User: The target is the bacterial molybdopterin synthase sulfur carrier subunit, and the binder is a nanobody.

Target: MQIRVKLMAALKEKSPERNVLSLPDGATIDDALAAMKVPGNFVHLVMINNQMERDRGRELAEDDELMVMPPVGAG

Starting nanobody: EVQLVESGGGVVQPGGSLRLSCAASGFTSPIIIMYWYRQAAGIERELIASILIDGSTSYVDSVKGRFTISRDNSENTMYLQMNSLRAEDTGLYYCTALSEEQLRRYNDEFPYWGQGTLVTVSS

Modelled complex:
């Protein structure tokens, strides 16, 4: 399946080509973050389809939009 | 129109406390994240704290343990409780916010800034 991604601020450099990420069916938000090499402590806000999501074990679906914002200071 | 209004600044002795407020109005979608910045003379504006709509917070190390950010979701108002103030905390304090619509449309632009509220820590 494919999802669209929007990595914000300091995370922008980890964005996949054309902001599209291919994942196995049944992949979770955490799986997407791992595929993009985004460490868990670099994640403050996660949104799926413009809704805030706190459960990183949530399964993604085809054409989901994932947005990730890092914490203040990123480190 | 979108407005961000900071208040609560003043003159305080080292070790003292102040509570800043940020009133947000004019947003047409829920405010997802709000930020505090500060700017000392001759220095670029520094991001110091953030708070999400669910109450989750983040701080830079220089203020962690001394400053507490909070928000009132019913009134789109954010607060910064500043304790154990030091001379280095002197500066102009700004708030800003991003709504759901702004996060969708903009990458990482922060298009709205208030005039700021001045905090002076002096002996």
């Amino acid at each position: 399946m494919q999802i669209r991604v929007k990595l914000m601020a300091a995370l922008k450099e980890k964005s996949p080509e054309r902001n599209v990420l291919s994942l196995p069916d049944g992949a979770t938000i955490d799986d997407a973050l791992a595929a993009m090499k985004v460490p868990g402590n670099f994640v403050h806000l996660v949104m799926i389809n413009n809704q805030m999501e706190r459960d990183r074990g949530r399964e993604l679906a085809e054409d989901d939009e994932l947005m990730v914002m890092p914490p203040v200071g990123a480190g | 129109e979108v407005q961000l209004v900071e208040s609560g600044g003043g003159v305080v002795q080292p070790g003292g406390s102040l509570r800043l407020s940020c009133a947000a109005s004019g947003f047409t979608s829920p405010i997802i994240i709000m930020y505090w910045y500060r700017q000392a003379a001759g220095i670029e504006r520094e991001l110091i704290a953030s708070i999400l709509i669910d109450g989750s917070t983040s701080y830079v190390d220089s203020v962690k343990g001394r400053f507490t950010i909070s928000r009132d979701n019913s009134e789109n108002t954010m607060y910064l409780q500043m304790n154990s103030l030091r001379a280095e905390d002197t500066g102009l304090y700004y708030c800003t916010a991003l709504s759901e619509e702004q996060l969708r449309r903009y990458n990482d632009e922060f298009p709205y800034w208030g005039q700021g509220t001045l905090v002076t820590v002096s002996s």

What is the site like?

Advisor: It combines strand residues, including Lys6, Met8, His44, Leu45 and Met69, with helical Lys12 and loop residues such as Asn50, Arg54 and Val72. All structures and outcomes here are computed, not measured. Numbering is sequential along each chain, and each mutant is built on and compared with the best design so far, called the reference.

User: What does T57A/R105E do?

Advisor: The predicted effect is positive, and this becomes the reference. Before and after, CDR2 position 57 only grazes target His44, and CDR3 position 105 target Lys6. Removing a positive charge near that lysine may help, as may new hydrogen bonds elsewhere to target His44 and Ala9.

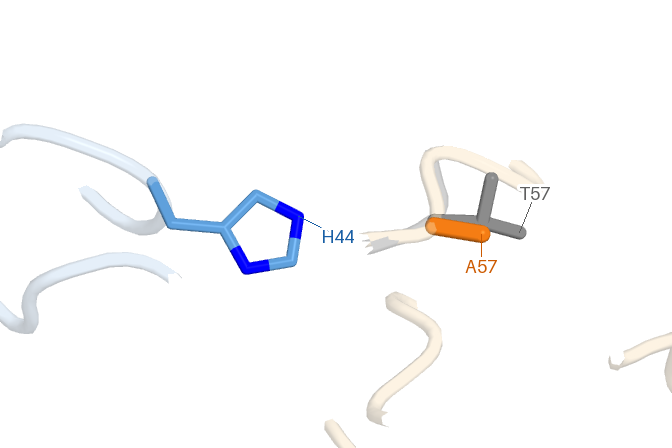
T57A beside target His44, with the old side chain gray, the new one orange and the target blue. Dashes in these pictures mark polar contacts in a single prediction; the text goes by what most predictions agree on, which may be fewer bonds.

User: And A57F/Y106F/D108N?

Advisor: The modelled interaction is essentially unchanged, so the reference stays. Binder Phe57 remains peripheral, and in CDR3, Phe106 loses target Met67. Binder Asn108 gives up the salt bridge to target Lys12 but still bonds to Ala9's backbone, suggesting that the charge is dispensable here.

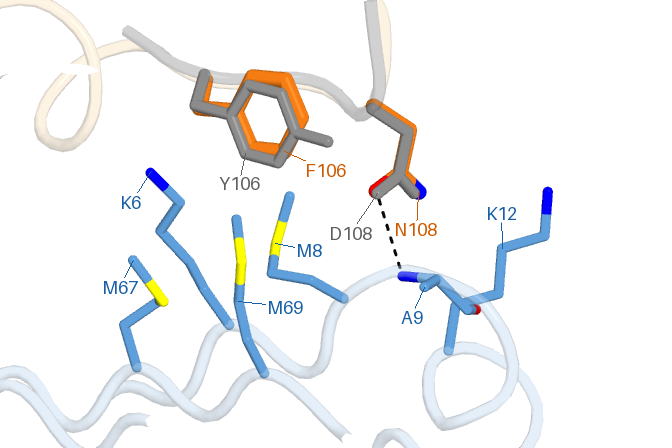
Y106F/D108N with target Lys6, Met8, Ala9, Lys12 and Met69.

User: What about Y35H/L103Y?

Advisor: This is expected to be a much weaker binder, with no reliable pose. In CDR3, Leu103 lies against target Leu45 and Met67, where tyrosine may be too bulky, though the CDR1 edit near target Met69 could also matter.

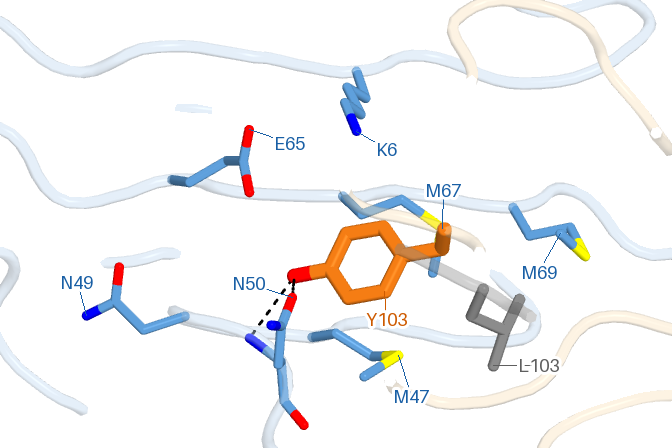
L103Y near target Lys6, Met47 and Met67.

User: How does Y35L/S50N/R104K fare?

Advisor: The predicted effect is strongly negative. CDR3's Arg104 rests on target Asn50, a fit lysine may not reproduce despite its matching charge. The other two positions make only light contact in the reference, and the mutant's uncertain pose leaves the cause open.

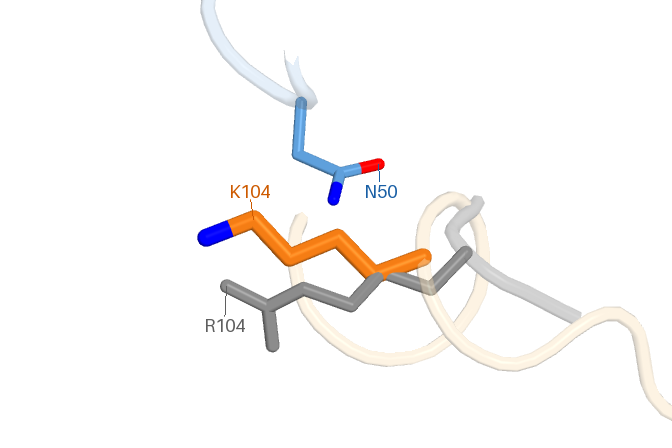
R104K near target Asn50, overlaid on the reference pose.

User: And I32L/Y106F?

Advisor: The modelled interaction gets weaker. In CDR1, the differently branched Leu32 meets target Met47 instead of Leu45, while binder position 106 loses its backbone hydrogen bond to target Lys6 and its methionine contacts. An earlier mutant tolerates Y106F, so I32L is the likelier cause.

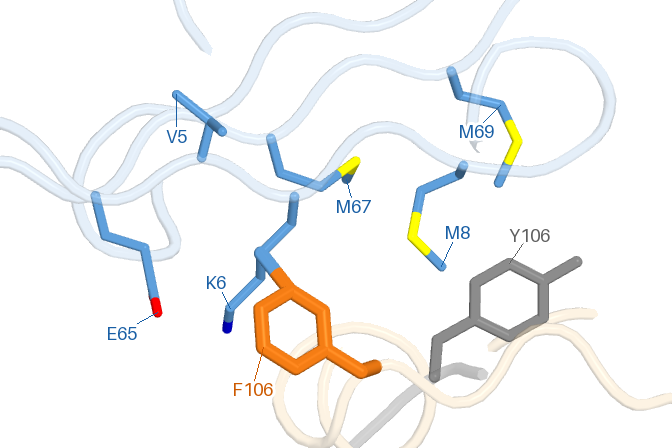
Y106F among target Lys6, Met8, Met67 and Met69.

User: What comes of L52T/L98V?

Advisor: Predicted binding is far weaker, and the pose is unresolved. CDR2's Leu52 nestles against target His44, Leu45 and Met52, a patch that small, polar threonine probably covers poorly. CDR3's Leu98 has no consistent target contact, though changing it could affect loop shape.

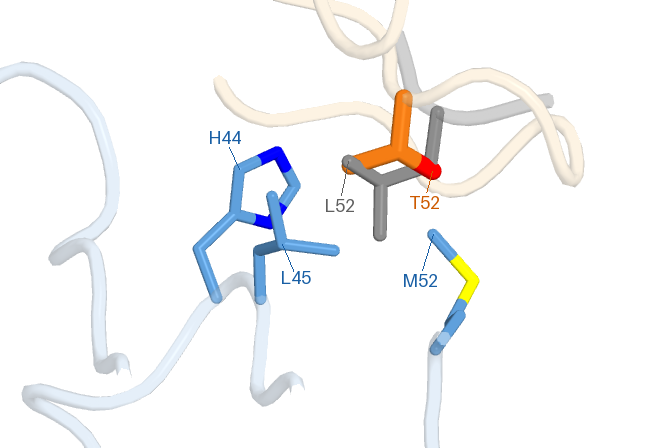
L52T beside target His44, Leu45 and Met52.

User: What happens with E100Q/Y106F?

Advisor: It is expected to be a much stronger binder and becomes the reference. In CDR3, Glu100 hardly reaches target Asn50, whereas neutral Gln100 hydrogen-bonds with it. The amide can donate a hydrogen bond, unlike a carboxylate, plausibly driving the gain. Binder Phe106 holds target Lys6, Met8 and Met69 without needing a hydroxyl.

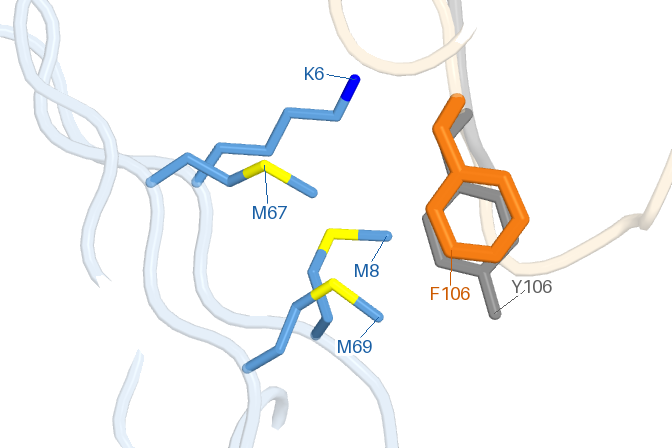
Y106F with target Lys6, Met8, Met67 and Met69.

User: And Y35M/S50Q/E105W?

Advisor: The modelled interaction gets stronger, making this the reference. In CDR2, Ser50 only brushes target His44 and Val72, while the longer Gln50 rests on both and hydrogen-bonds to His44 and the Pro70 backbone. That looks like the main contribution, since binder positions 35 and 105 remain marginal contacts.

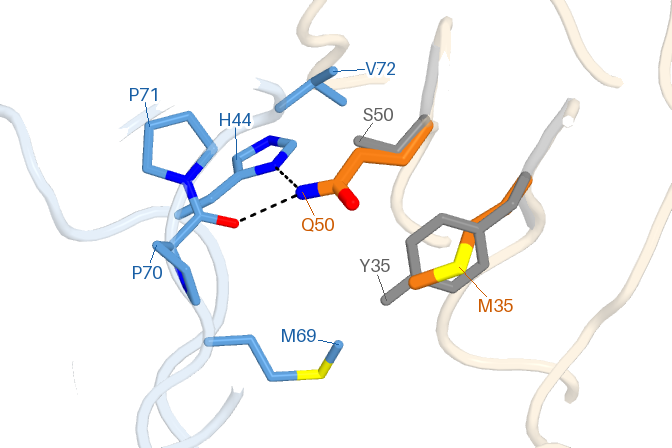
S50Q/Y35M near target His44, Met69, Pro70 and Val72.

User: What does I32W/Q50M do?

Advisor: Its predicted effect is sharply negative, with no dependable pose. Methionine cannot replace the hydrogen bonds of binder Gln50 to target His44 and Pro70, and tryptophan may be too large where binder Ile32 meets target Leu45. Either could be responsible.

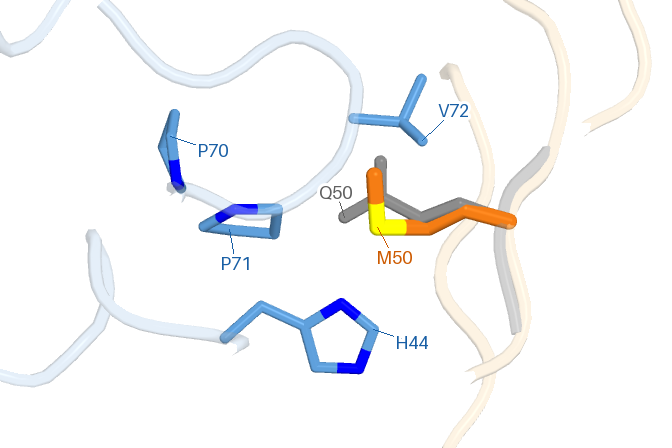
Q50M overlaid on the reference pose, near target His44, Pro70 and Val72.

User: How about Q50S/Q100E?

Advisor: The modelled interaction gets much weaker, and the nanobody moves. Binder Ser50 still bonds to target His44 but loses Pro70 and Val72, while binder Glu100 loses the hydrogen bonds with target Asn50. Undoing both glutamines appears to loosen two anchors at once.

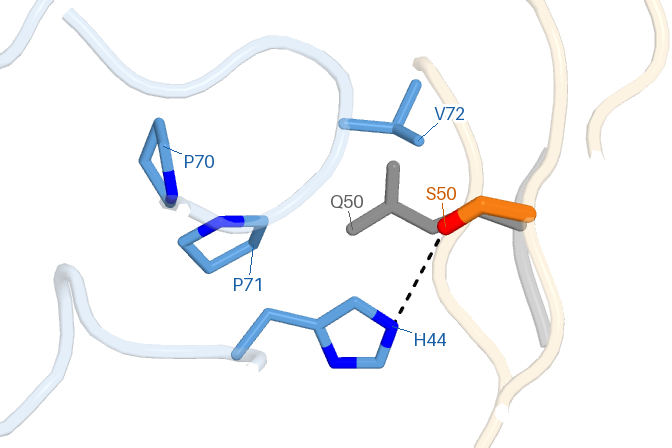
Q50S beside target His44, Pro70 and Val72.

User: And S58G/D108E?

Advisor: A much weaker binder is expected. Binder Glu108 keeps the aspartate's contacts, but CDR2's Gly58 loses serine's packing against target Pro71 and Val72 and its hydrogen bond to the Val72 backbone. That points to S58G, though it does not clear D108E.

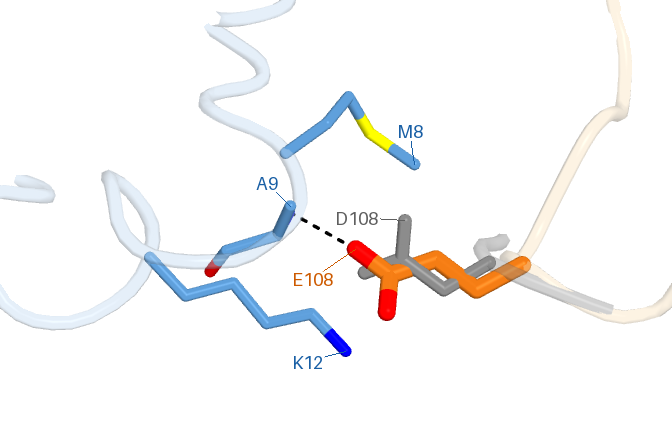
D108E with target Met8, Ala9 and Lys12.

User: How does Q50S/W105Y fare?

Advisor: The predicted effect is negative. Binder position 105 only skims target Lys6 with either ring, whereas binder Ser50 again falls short of target Pro70 and Val72. Glutamine's reach is probably what is missing.

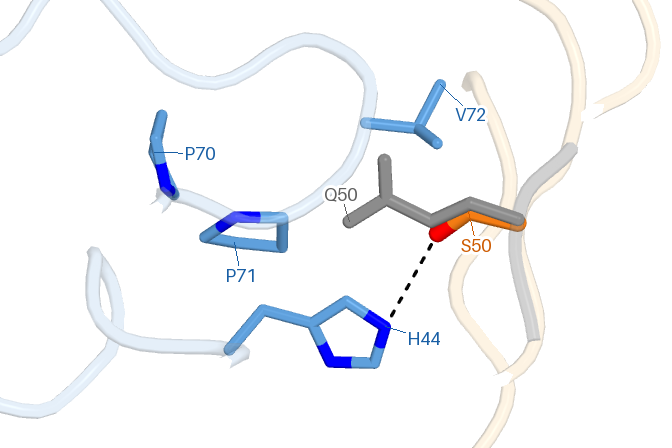
Q50S near target His44, Pro70, Pro71 and Val72.

User: What about S58L/D108Q?

Advisor: Modelled binding weakens greatly, and no pose is trustworthy. Leucine lacks the hydroxyl that binder Ser58 offers the target's Val72 backbone. Glutamine at binder position 108 cannot form the salt bridge with target Lys12, but neutral asparagine seems tolerated there, so charge alone is an unlikely explanation.

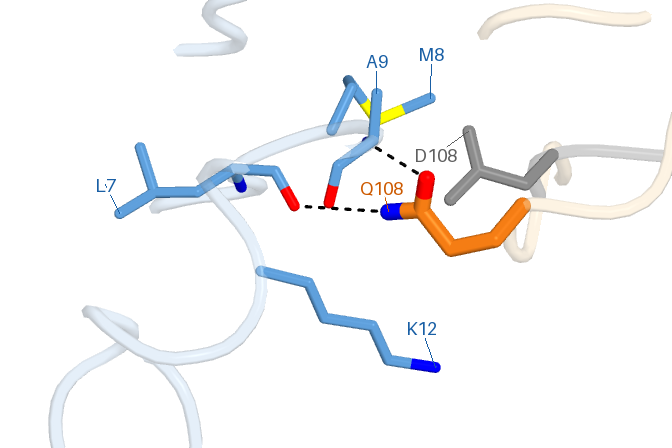
D108Q beside target Met8, Ala9 and Lys12.

User: And M35Y/Q100R?

Advisor: The predicted effect is about neutral, and the reference stands. Binder Tyr35 sits more firmly against target Met69 than methionine does. Binder Arg100 keeps its backbone hydrogen bond to target Asn50 and trades glutamine's side-chain bond for packing, which may compensate.

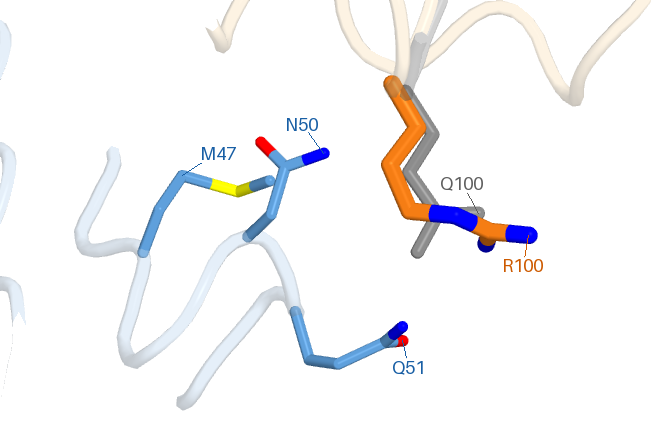
Q100R near target Met47, Asn50 and Gln51.

User: What happens with Q50F/L103E/W105E?

Advisor: This is expected to be a far weaker binder. Phenylalanine cannot supply binder Gln50's hydrogen bonds, and L103E puts a charge where leucine meets hydrophobic target Leu45 and Met47. Both are likelier causes than binder Glu105, which earlier references carry, but the pose is too uncertain to tell.

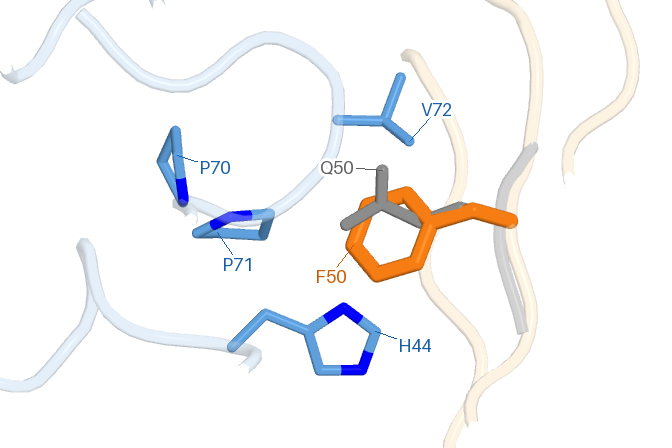
Q50F laid onto the reference pose, with target His44, Pro70 and Val72.

User: What does L52T/D54W do?

Advisor: The modelled interaction gets far weaker. Binder Thr52 keeps target His44 but loses Leu45 and Met52. Nearby in CDR2, Trp54 touches those two, yet forfeits aspartate's salt bridge to target Arg54. The added bulk apparently cannot make up for these losses.

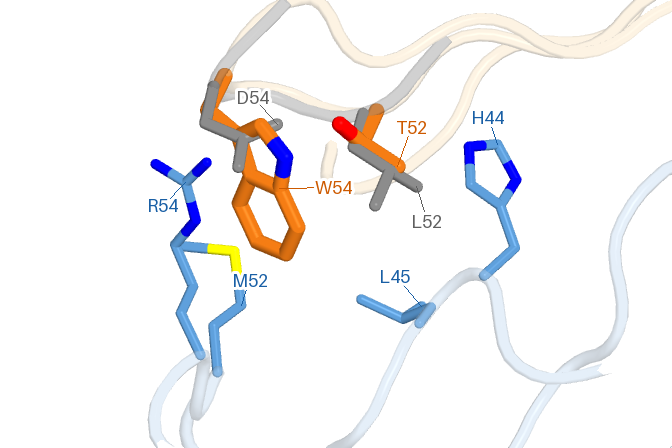
L52T/D54W among target His44, Leu45, Met52 and Arg54.

User: And S58D/D108E?

Advisor: The predicted effect is strongly negative. Binder Asp58 retains serine's contacts, while Glu108 loses the salt bridge to target Lys12, which hardly explains so large a drop. Elsewhere, binder Gln50 and Ser56 lose hydrogen bonds to target His44, so the new charge may unsettle CDR2.

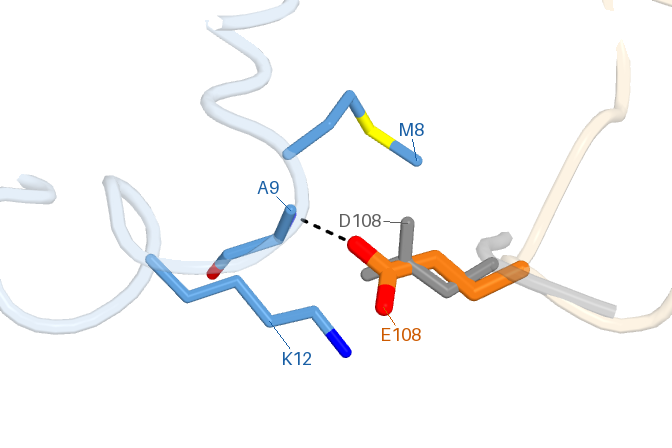
D108E near target Met8, Ala9 and Lys12.

User: How about L103E/D108F?

Advisor: A much weaker binder is predicted, in a displaced pose. Binder Glu103 lets go of target Lys6, Leu45 and Met47. Binder Phe108 leans on target Lys6 and Met8 but loses the polar links to Ala9 and Lys12. Each position seems to receive chemistry unsuited to its surroundings.

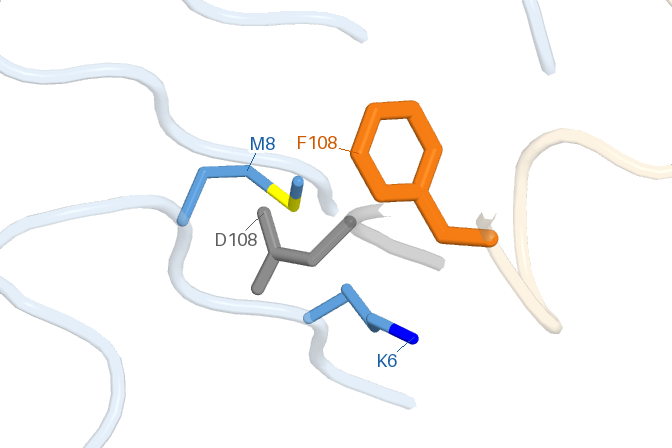
D108F with target Lys6 and Met8, the reference binder overlaid on the new pose.

User: What comes of D54F/L103R/N107L?

Advisor: The modelled interaction gets much weaker, and the binder repositions. Its Phe54 keeps the packing but not the salt bridge with target Arg54, and its Leu107 loses asparagine's faint contacts. Binder Arg103 leaves target Leu45 and Met47 to pair with Glu65, apparently a poor exchange.

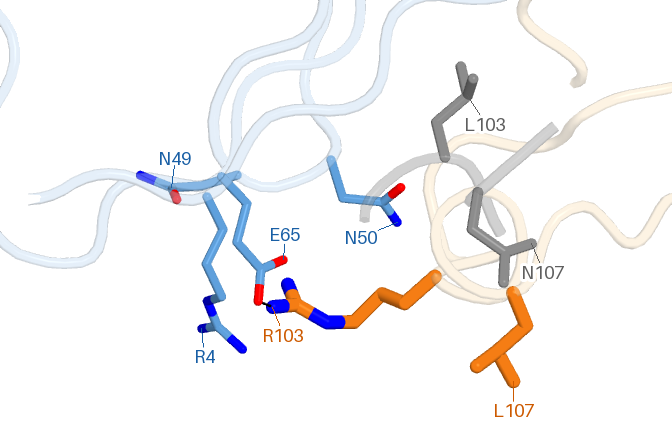
L103R/N107L near target Arg4, Asn50 and Glu65, the reference binder overlaid on the new pose.

User: Which design is best overall?

Advisor: The reference reached with Y35M/S50Q/E105W. Relative to the start it carries Y35M/S50Q/T57A/E100Q/R105W/Y106F, and it is expected to be a much stronger binder, with a confidently modelled interface.

Final nanobody: EVQLVESGGGVVQPGGSLRLSCAASGFTSPIIIMMWYRQAAGIERELIAQILIDGSASYVDSVKGRFTISRDNSENTMYLQMNSLRAEDTGLYYCTALSQEQLRWFNDEFPYWGQGTLVTVSS

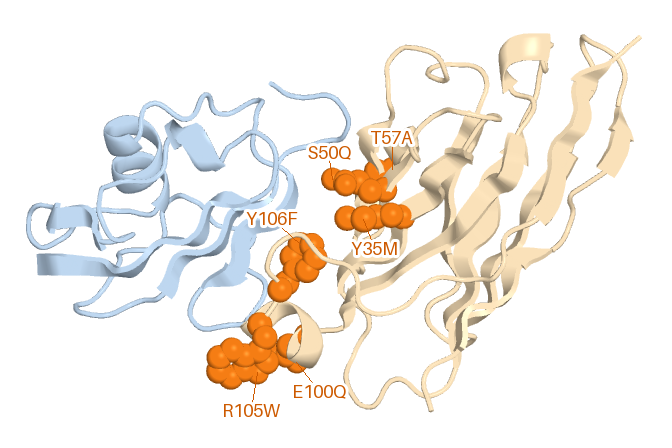
The final complex, target pale blue and binder pale orange, with side chains that differ from the start as orange spheres.

User: What does this target want from a binder?

Advisor: The predictions favor an interface carried by CDR2 and CDR3. In CDR2, that means a long amide at 50 for target His44 and Pro70, leucine at 52 for Leu45 and Met52, aspartate at 54 for Arg54, and serine at 58 for the Val72 backbone.

In CDR3, they favor glutamine or perhaps arginine at 100 and arginine at 104 for target Asn50, leucine at 103 for Leu45 and Met47, an aromatic at 106 for Met8 and Met69, and a short polar residue at 108 for Ala9. Binder Ile32 seems worth keeping, while positions 57 and 105 look permissive.

They disfavor glutamate at binder position 100, charge or bulk at 103, hydrophobic residues at 50 or 54, threonine at 52, replacing Ser58 and enlarging 108. Every mutant combines edits, so each of these preferences is an inference.